User: How can a small helical protein grip a surface where aromatic rings and exposed loop backbone lie among charges of both signs? That is the problem at this site on bacterial coenzyme F420:L-glutamate ligase.

The target: MDFQELLKKRRSIRDFRNEEVPLPVLQEILRDTCLAPTAGNGQPCRFIVIRDRGLMKRLSDDSKKSLLADIARSPDSPLKKYEAALKDEGFNVFYNAPCLVLITGPKGIHSLEVDCALTAAYFMFSAVSRGLGTCWIALGAHIRNRELLAGIGVPESCRIVAPIVVGYPAGIPKASERHAPDIVKIV

The starting 65-residue minibinder: MSEEERREVLERINEMAFDALSKAEGSADGGSRAVMIAMYIQSGRRHADDLDELREILRELEAYL

In silico complex, binder last:
């Protein structure tokens, strides 16, 4: 696939086929993902691959619980617009995708969020180049149950930065409109 | 017959929801609309064997859009 086509093709996919992503394909995507630039070439991102749907449901439920608690503490929260979905016990924030990849890293790294975001972009493009769909699940990053975190390999010294679902799309949305770049100045 | 009716209503939910997902990114609330619309897709699949519930989901989706 031509790179320009890839740039246009990547969309957030929120509906997936039941079909598993083959483990060798996931491993190739993760290898490609390590080509992302990171501060000082530190490569701080740690990957946790979750293919167990029951575990994914438990992660979704915990993140929803945490977000609802945050909304209750801050009535003006911008998260309030998600409240109906978060309260729906049947709603899975990971869209029942066959695979969830958590991009995590050490809390003490100043550049962690930027490094993980660039890494996530490489992951998503690598997946799309192989006919897969992805979505960055911001609502899935709020897992606070310590036993659950320890069980999936997230120690207290680390945090979840980017939960990304991956699978075969059940449908691809039409391209979204984008405004022209806001070029403030050329000097 | 009943299975055919359930399939038709579920397909209608999915068609409406998928079309709406394509449009959600053009609004100020696009991210939250996309999450809400995806919730209706999940609900339709969760209740695929219940025609009364599928019809209610379709009505709720129509009202949301």
């Amino acid at each position: 696939m031509d790179f320009q086509e890839l740039l246009k093709k990547r969309r957030s996919i929120r509906d997936f086929r039941n079909e598993e992503v083959p483990l060798p394909v996931l491993q190739e995507i993760l290898r490609d993902t390590c080509l992302a630039p990171t501060a000082g070439n530190g490569q701080p991102c740690r990957f946790i691959v979750i293919r167990d749907r029951g575990l994914m449901k438990r992660l979704s439920d915990d993140s929803k619980k945490s977000l609802l608690a945050d909304i209750a503490r801050s009535p003006d929260s911008p998260l309030k617009k998600y409240e109906a979905a978060l309260k729906d016990e049947g709603f899975n924030v990971f869209y029942n995708a066959p695979c969830l990849v958590l991009i995590t890293g050490p809390k003490g790294i100043h550049s962690l969020e930027v490094d993980c975001a660039l890494t996530a972009a490489y992951f998503m493009f690598s997946a799309v180049s192989r006919g897969l769909g992805t979505c960055w699940i911001a609502l899935g990053a709020h897992i606070r149950n310590r036993e659950l975190l320890a069980g999936i390999g997230v120690p207290e010294s680390c945090r979840i930065v980017a939960p990304i679902v991956v699978g075969y799309p059940a449908g691809i949305p039409k391209a979204s409109e984008r405004h022209a770049p806001d070029i403030v100045k050329i000097v | 017959m009943s299975e055919e009716e359930r399939r038709e209503v579920l397909e209608r939910i999915n068609e409406m929801a998928f079309d709406a997902l394509s449009k959600a990114e053009g609004s100020a609330d696009g991210g939250s609309r996309a999450v809400m619309i995806a919730m209706y897709i999940q609900s339709g699949r969760r209740h695929a064997d219940d025609l009364d519930e599928l019809r209610e989901i379709l009505r709720e989706l129509e009202a949301y859009l």

Advisor: It has to cover nonpolar surface while giving polar groups partners. Binder helix 1 runs along the target loop from G171 to K174, and helix 2 lies across target Y82, A85, F91 and Y95. All structures and binding outcomes here are computed, not measured. Each mutant is built on and compared with the best design so far, the baseline.

User: In binder helix 2, S32 rests on target K81 and Y82, and V35 on target Y82, F91 and L139. Does S32R+V35I make the binder stickier?

Advisor: No, it is predicted to be less sticky. No reliable bound arrangement emerges, so repulsion from target K81 and crowding by isoleucine are only possibilities.

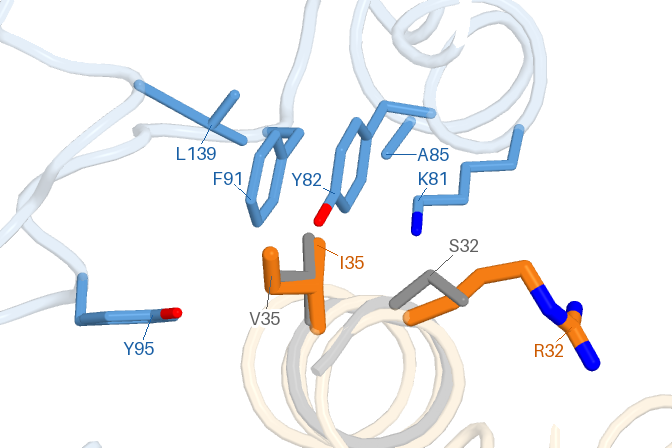
S32R+V35I near target K81, Y82 and F91, with old side chains gray, new ones orange and target residues blue. Here and below, any dashes link polar atoms that lie close in one sampled model; a bond that most other predictions lack is treated as absent in the text.

User: Binder N14 in helix 1 has no steady partner, while M39 in helix 2 touches target A85, D88 and F91. How well does N14R+M39V bind?

Advisor: Better, by prediction, and it becomes the baseline. Binder R14 hydrogen-bonds to the backbone of target A170, and V39 keeps methionine's partners, though binder R46 loses its salt bridge to target D88. Arginine's reach or valine's compactness could be responsible.

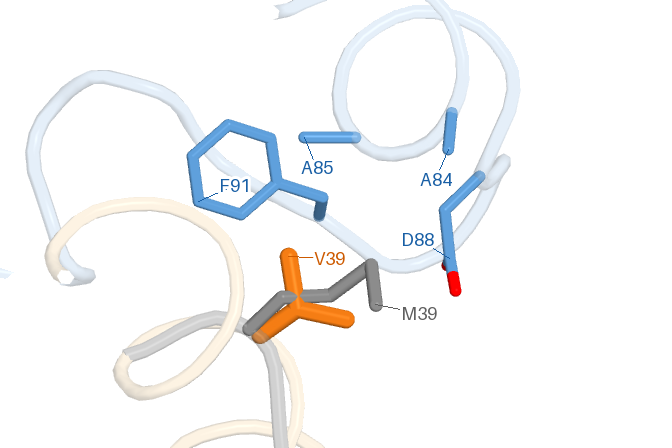
M39V beside target A85, D88 and F91.

User: Binder R14 has that backbone bond, and R45 in helix 2 pairs with target D15. Which way does binding move with R14W+R45Y?

Advisor: Sharply downward in the prediction. Tryptophan finds no steady contact, while tyrosine touches and hydrogen-bonds to target D15. Losing the backbone bond and the charge pair together is probably costly.

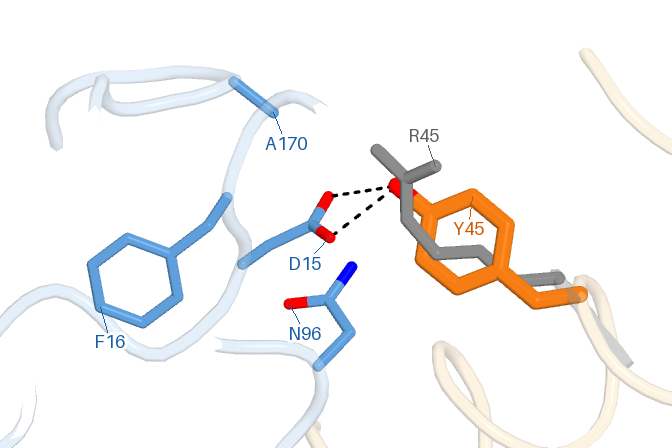
R45Y beside target D15 and F16.

User: Binder S32 touches target K81 and Y82, A34 touches target R14, and Q42 lies on target F91, hydrogen-bonding to N92 and N96. Does S32V+A34V+Q42A make the association less stable?

Advisor: Yes, it is predicted to be far less stable, with no dependable structure. The branched valines may crowd the interface, and alanine cannot replace glutamine's hydrogen bonds.

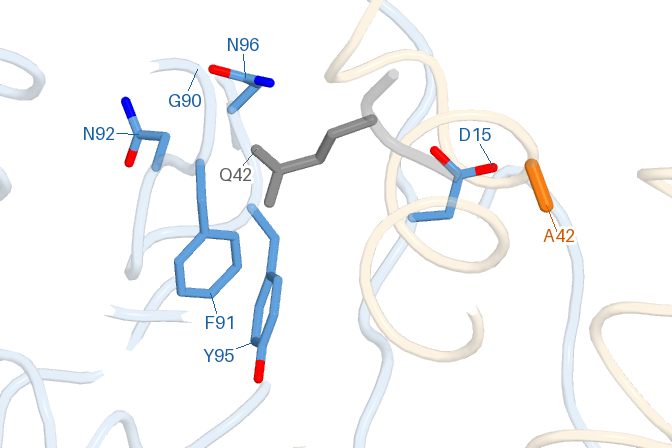
Q42A laid onto the earlier design's pose, near target F91, N92 and N96.

User: Binder L21 in helix 1 leans on target P173. Does L21F make the binder stickier?

Advisor: No, much less sticky, as modelled. The ring touches target R14 and P173, while binder E25 loses its salt bridge to target R11 and binder V39 leaves target D88. These contacts don't clearly explain so large a drop.

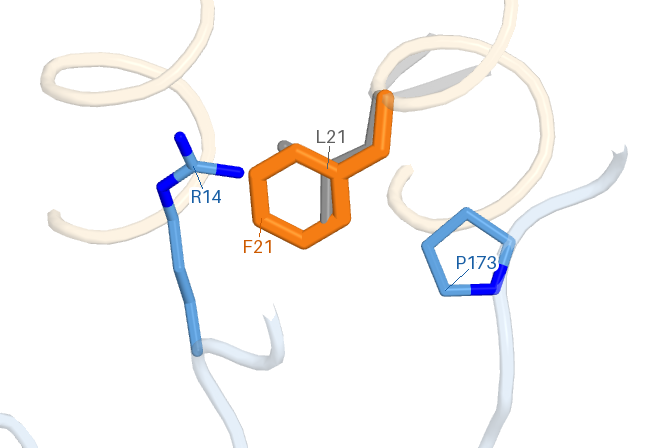
L21F beside target R14 and P173.

User: Binder F18 in helix 1 covers target D15, A170 and G171, while E53 in helix 3 has no steady contact. How well does F18Q+E53V bind?

Advisor: About as well as before, by prediction, so the baseline stays. Glutamine keeps only target G171, valine finds no partner, and binder L21 now reaches target R14. An aromatic ring seems dispensable at 18.

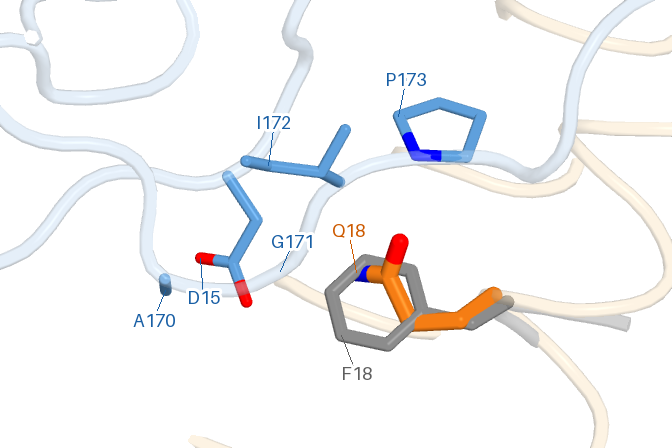
F18Q near target D15, A170 and G171.

User: Binder R14 bonds to target A170, and I41 in helix 2 lies against target D15. Which way does binding move with R14E+I41E?

Advisor: Predicted binding falls steeply. The backbone bond disappears, binder A34 leaves target R14, and binder E41 sits near target D15. Repulsion between those acids probably contributes, even though binder R46 regains target D88.

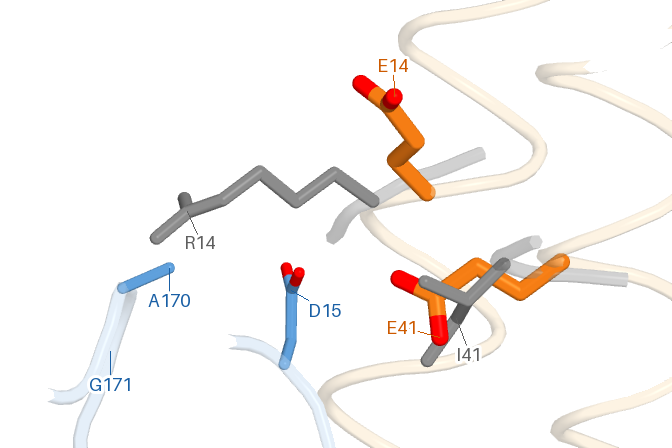
R14E+I41E near target D15 and A170.

User: Binder S22 in helix 1 touches target K174 and hydrogen-bonds to its backbone, while loop residue A28 grazes target K81. Does S22D+A28G make the association less stable?

Advisor: Yes, computed stability drops. Aspartate keeps serine's contacts and glycine has no steady partner, which explains little. A floppier loop is one possible cost.

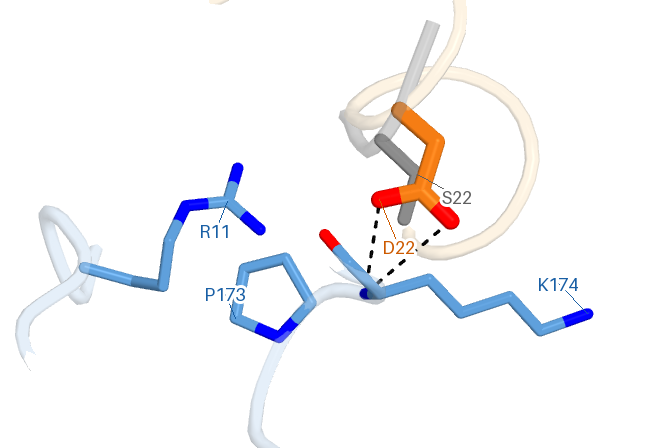
S22D near target R11, P173 and K174.

User: Binder F18, L21 and S22 line the target loop at A170, G171, P173 and K174. Does F18T+L21Q+S22E make the binder stickier?

Advisor: No, it is expected to be far less sticky, and its placement is uncertain. Making this face so polar may remove too much packing at once.

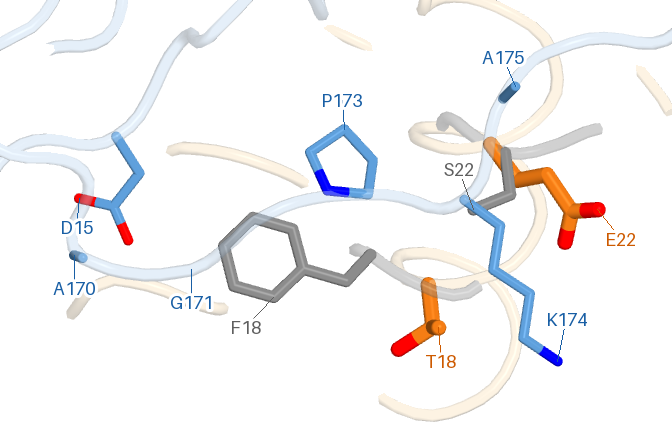
F18T+S22E near target G171, P173 and K174.

User: Binder R14 bonds to target A170, F18 covers target D15, A170 and G171, and R45 pairs with target D15. How well does R14K+F18N+R45Q bind?

Advisor: Less well, by prediction. Lysine only brushes target D15, asparagine skims target D15, G171 and P173, and glutamine trades the salt bridge for a hydrogen bond. Several weakened contacts plausibly add up.

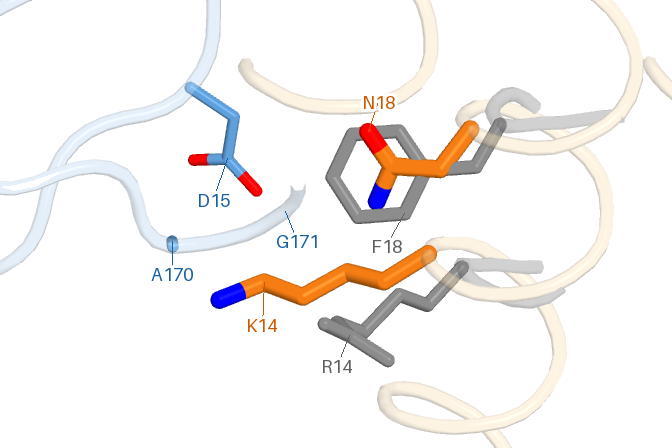
R14K+F18N near target D15, A170 and G171.

User: Binder F18 has those same partners, and I41 also touches target D15. Which way does binding move with F18N+I41L?

Advisor: Downward in the model. The binder sits differently, and neither new residue holds a steady contact. Asparagine may be too short and polar, but leucine's different shape could also matter.

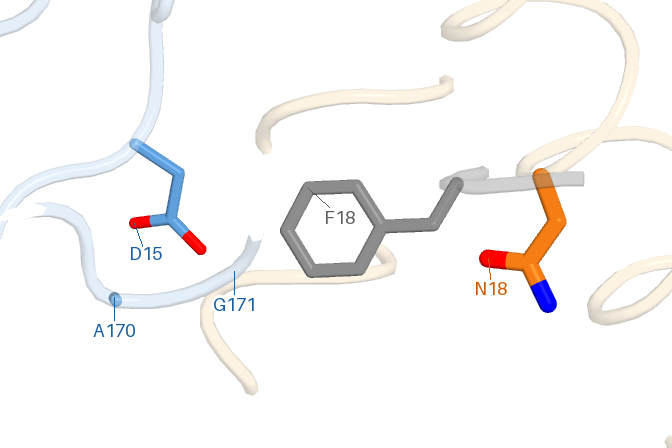
F18N with target D15, A170 and G171.

User: With binder F18 still on target D15, A170 and G171, does F18M alone make the association less stable?

Advisor: No, it is predicted to become more stable, and F18M joins the baseline. Methionine lies along target G171, I172 and P173, although binder V39 loses touch with target D88. A flexible nonpolar chain probably follows this loop better than a rigid ring.

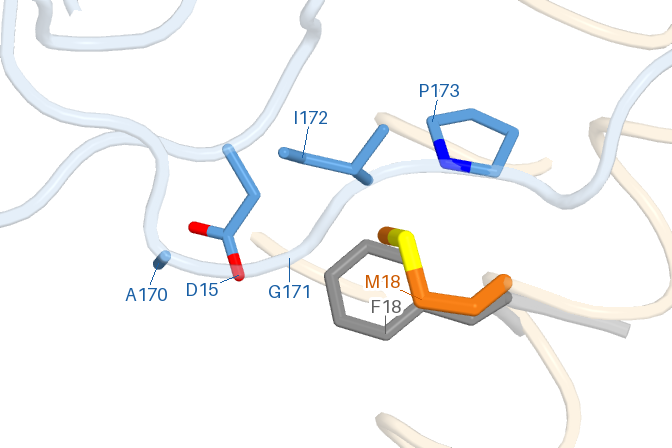
F18M near target G171, I172 and P173.

User: Binder S32 touches target K81 and Y82, while S43, also in helix 2, lacks a steady partner. Does S32A+S43R make the binder stickier?

Advisor: No, it is modelled as about equally sticky, so the baseline stays. Alanine keeps serine's neighbours, arginine just reaches target D88, and binder S22 loses its bond to target K174. Small gains and losses may cancel.

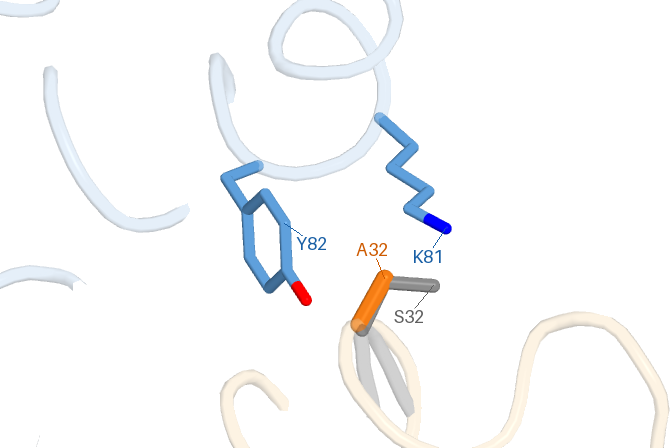
S32A beside target K81 and Y82.

User: Binder M18 follows target G171 to P173, and G31 in helix 2 grazes target Y82. How well does M18N+G31V bind?

Advisor: Far less well, by prediction, with no trustworthy bound structure. Asparagine probably forfeits methionine's packing, and branched valine may fit poorly at 31.

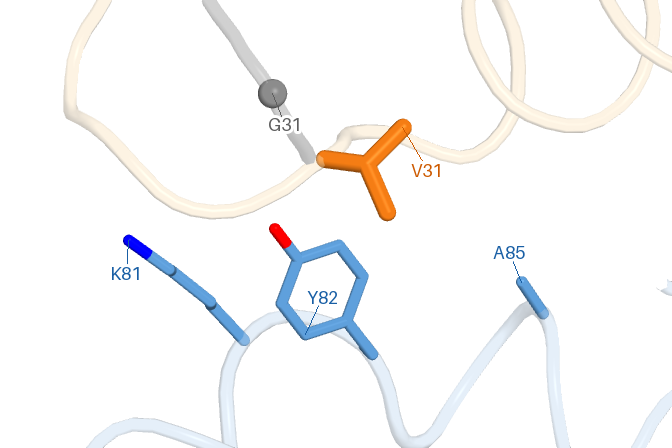
G31V laid onto the earlier design's pose, near target K81 and Y82.

User: In binder helix 1, D19 has no steady contact and L21 rests on target P173. Which way does binding move with D19N+L21K?

Advisor: Steeply downward, as computed. No clear placement emerges, but lysine would plausibly bring an unwelcome positive charge near target R14.

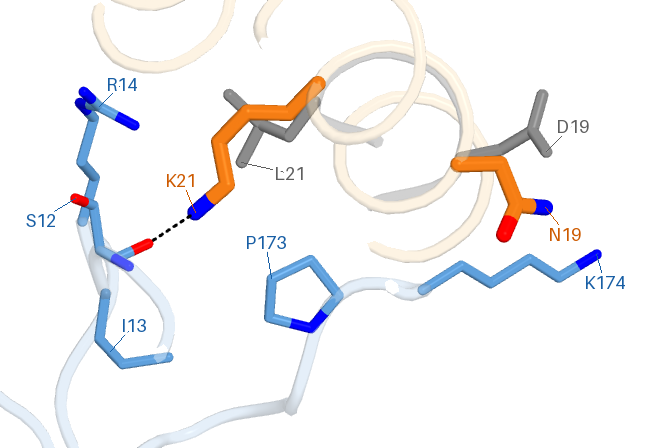
D19N+L21K near target R14, P173 and K174.

User: Binder L21 touches target P173, S32 touches target K81 and Y82, and binder S43 has no steady partner. Does L21F+S32A+S43R make the association less stable?

Advisor: No, predicted stability rises, and all three enter the baseline. Phenylalanine meets target R14 and P173, alanine keeps serine's contacts, and arginine brushes target D88. Binder R46 regains its bridge to that aspartate, while binder S22 and E25 lose their bonds to target K174 and R11.

L21F alone fares badly and the other pair is neutral, so context apparently matters. M18 is also present now, unlike in the lone L21F mutant, and the contacts don't show what makes the difference.

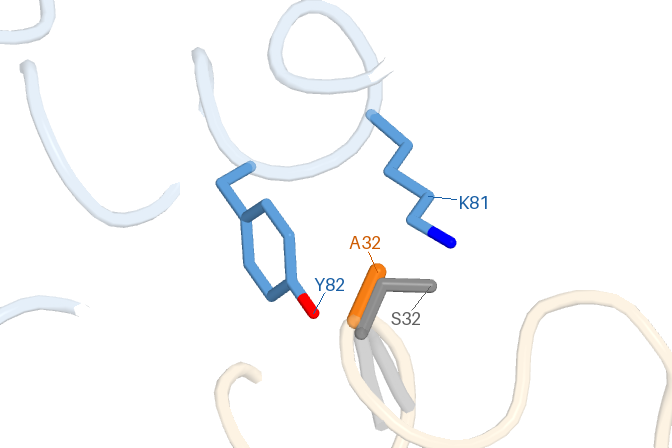
S32A beside target K81 and Y82.

User: Binder E25 in helix 1 now bonds to target R14 and S176, A32 touches target K81 and Y82, and V35 nestles against target Y82, F91 and L139. Does E25R+A32W+V35K make the binder stickier?

Advisor: No, far less sticky in the prediction. Tryptophan keeps alanine's partners, but both new positive charges lie near target R14, with lysine among target Y82, F91, Y95 and L139. Repulsion and burial of a charge are the likely costs.

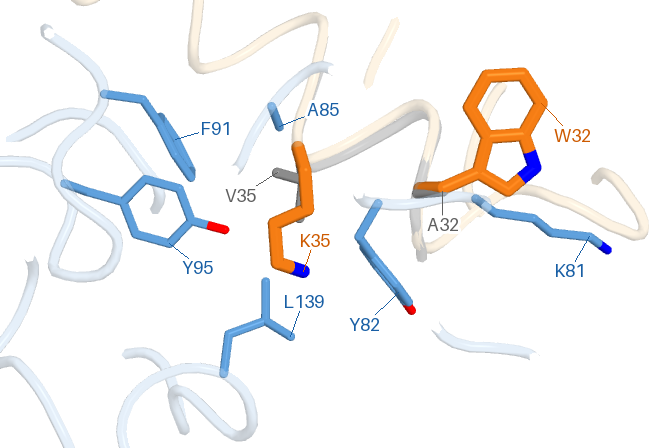
A32W+V35K near target K81, Y82, F91 and L139.

User: Binder M16 in helix 1 has no steady contact, and G31 grazes target Y82. How well does M16V+G31D bind?

Advisor: Better, by prediction, and both are kept. Valine has no steady partner, while aspartate forms a salt bridge with target K81 and a hydrogen bond with target Y82. Binder S22 bonds to target K174 and S176, binder E25 switches from target R14 to R11, and binder A38 leaves target R14. The new charge pair is a plausible cause, though neither mutation is tested alone.

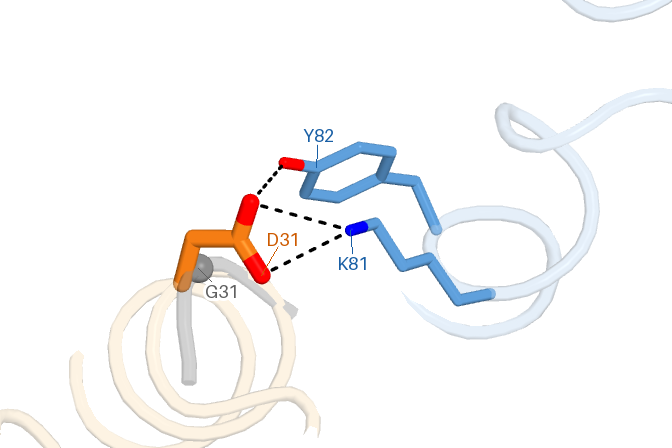
G31D beside target K81 and Y82.

User: Which design is best overall?

Advisor: This baseline, carrying N14R+M16V+F18M+L21F+G31D+S32A+M39V+S43R. It is predicted to bind far better than the start, with a confidently modelled interface.

Its sequence: MSEEERREVLERIREVAMDAFSKAEGSADGDARAVMIAVYIQRGRRHADDLDELREILRELEAYL

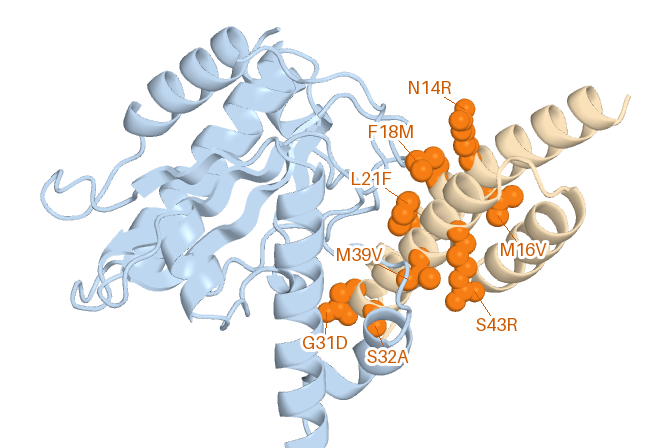
The whole final complex, with the target pale blue, the binder pale orange and side chains that differ from the start as orange spheres.

User: What does this target want from a binder?

Advisor: The predictions favor a compact nonpolar centre ringed by matching charges. On binder helix 2, that means V35 against target Y82, F91 and L139, M36 and V39 over target A85, and small residues at binder 32, 34 and 38. Around them, binder D31 pairs with target K81, R43 and R46 with target D88, and R45 with target D15, while binder Q42 bonds to the backbone of target N92.

On helix 1, they favor flexible, nonpolar M18 along target G171 to P173, a small hydrogen-bonding S22 at target K174, and acidic E25 facing target R11 and R178. Arginine is retained at binder 14, and phenylalanine at 21 suits only some backgrounds.

They disfavor an acid beside target D15, positive charges near target R14 or in the aromatic patch, and short polar residues at binder 18. Those warnings come from combined mutations, so each residue's share remains an inference.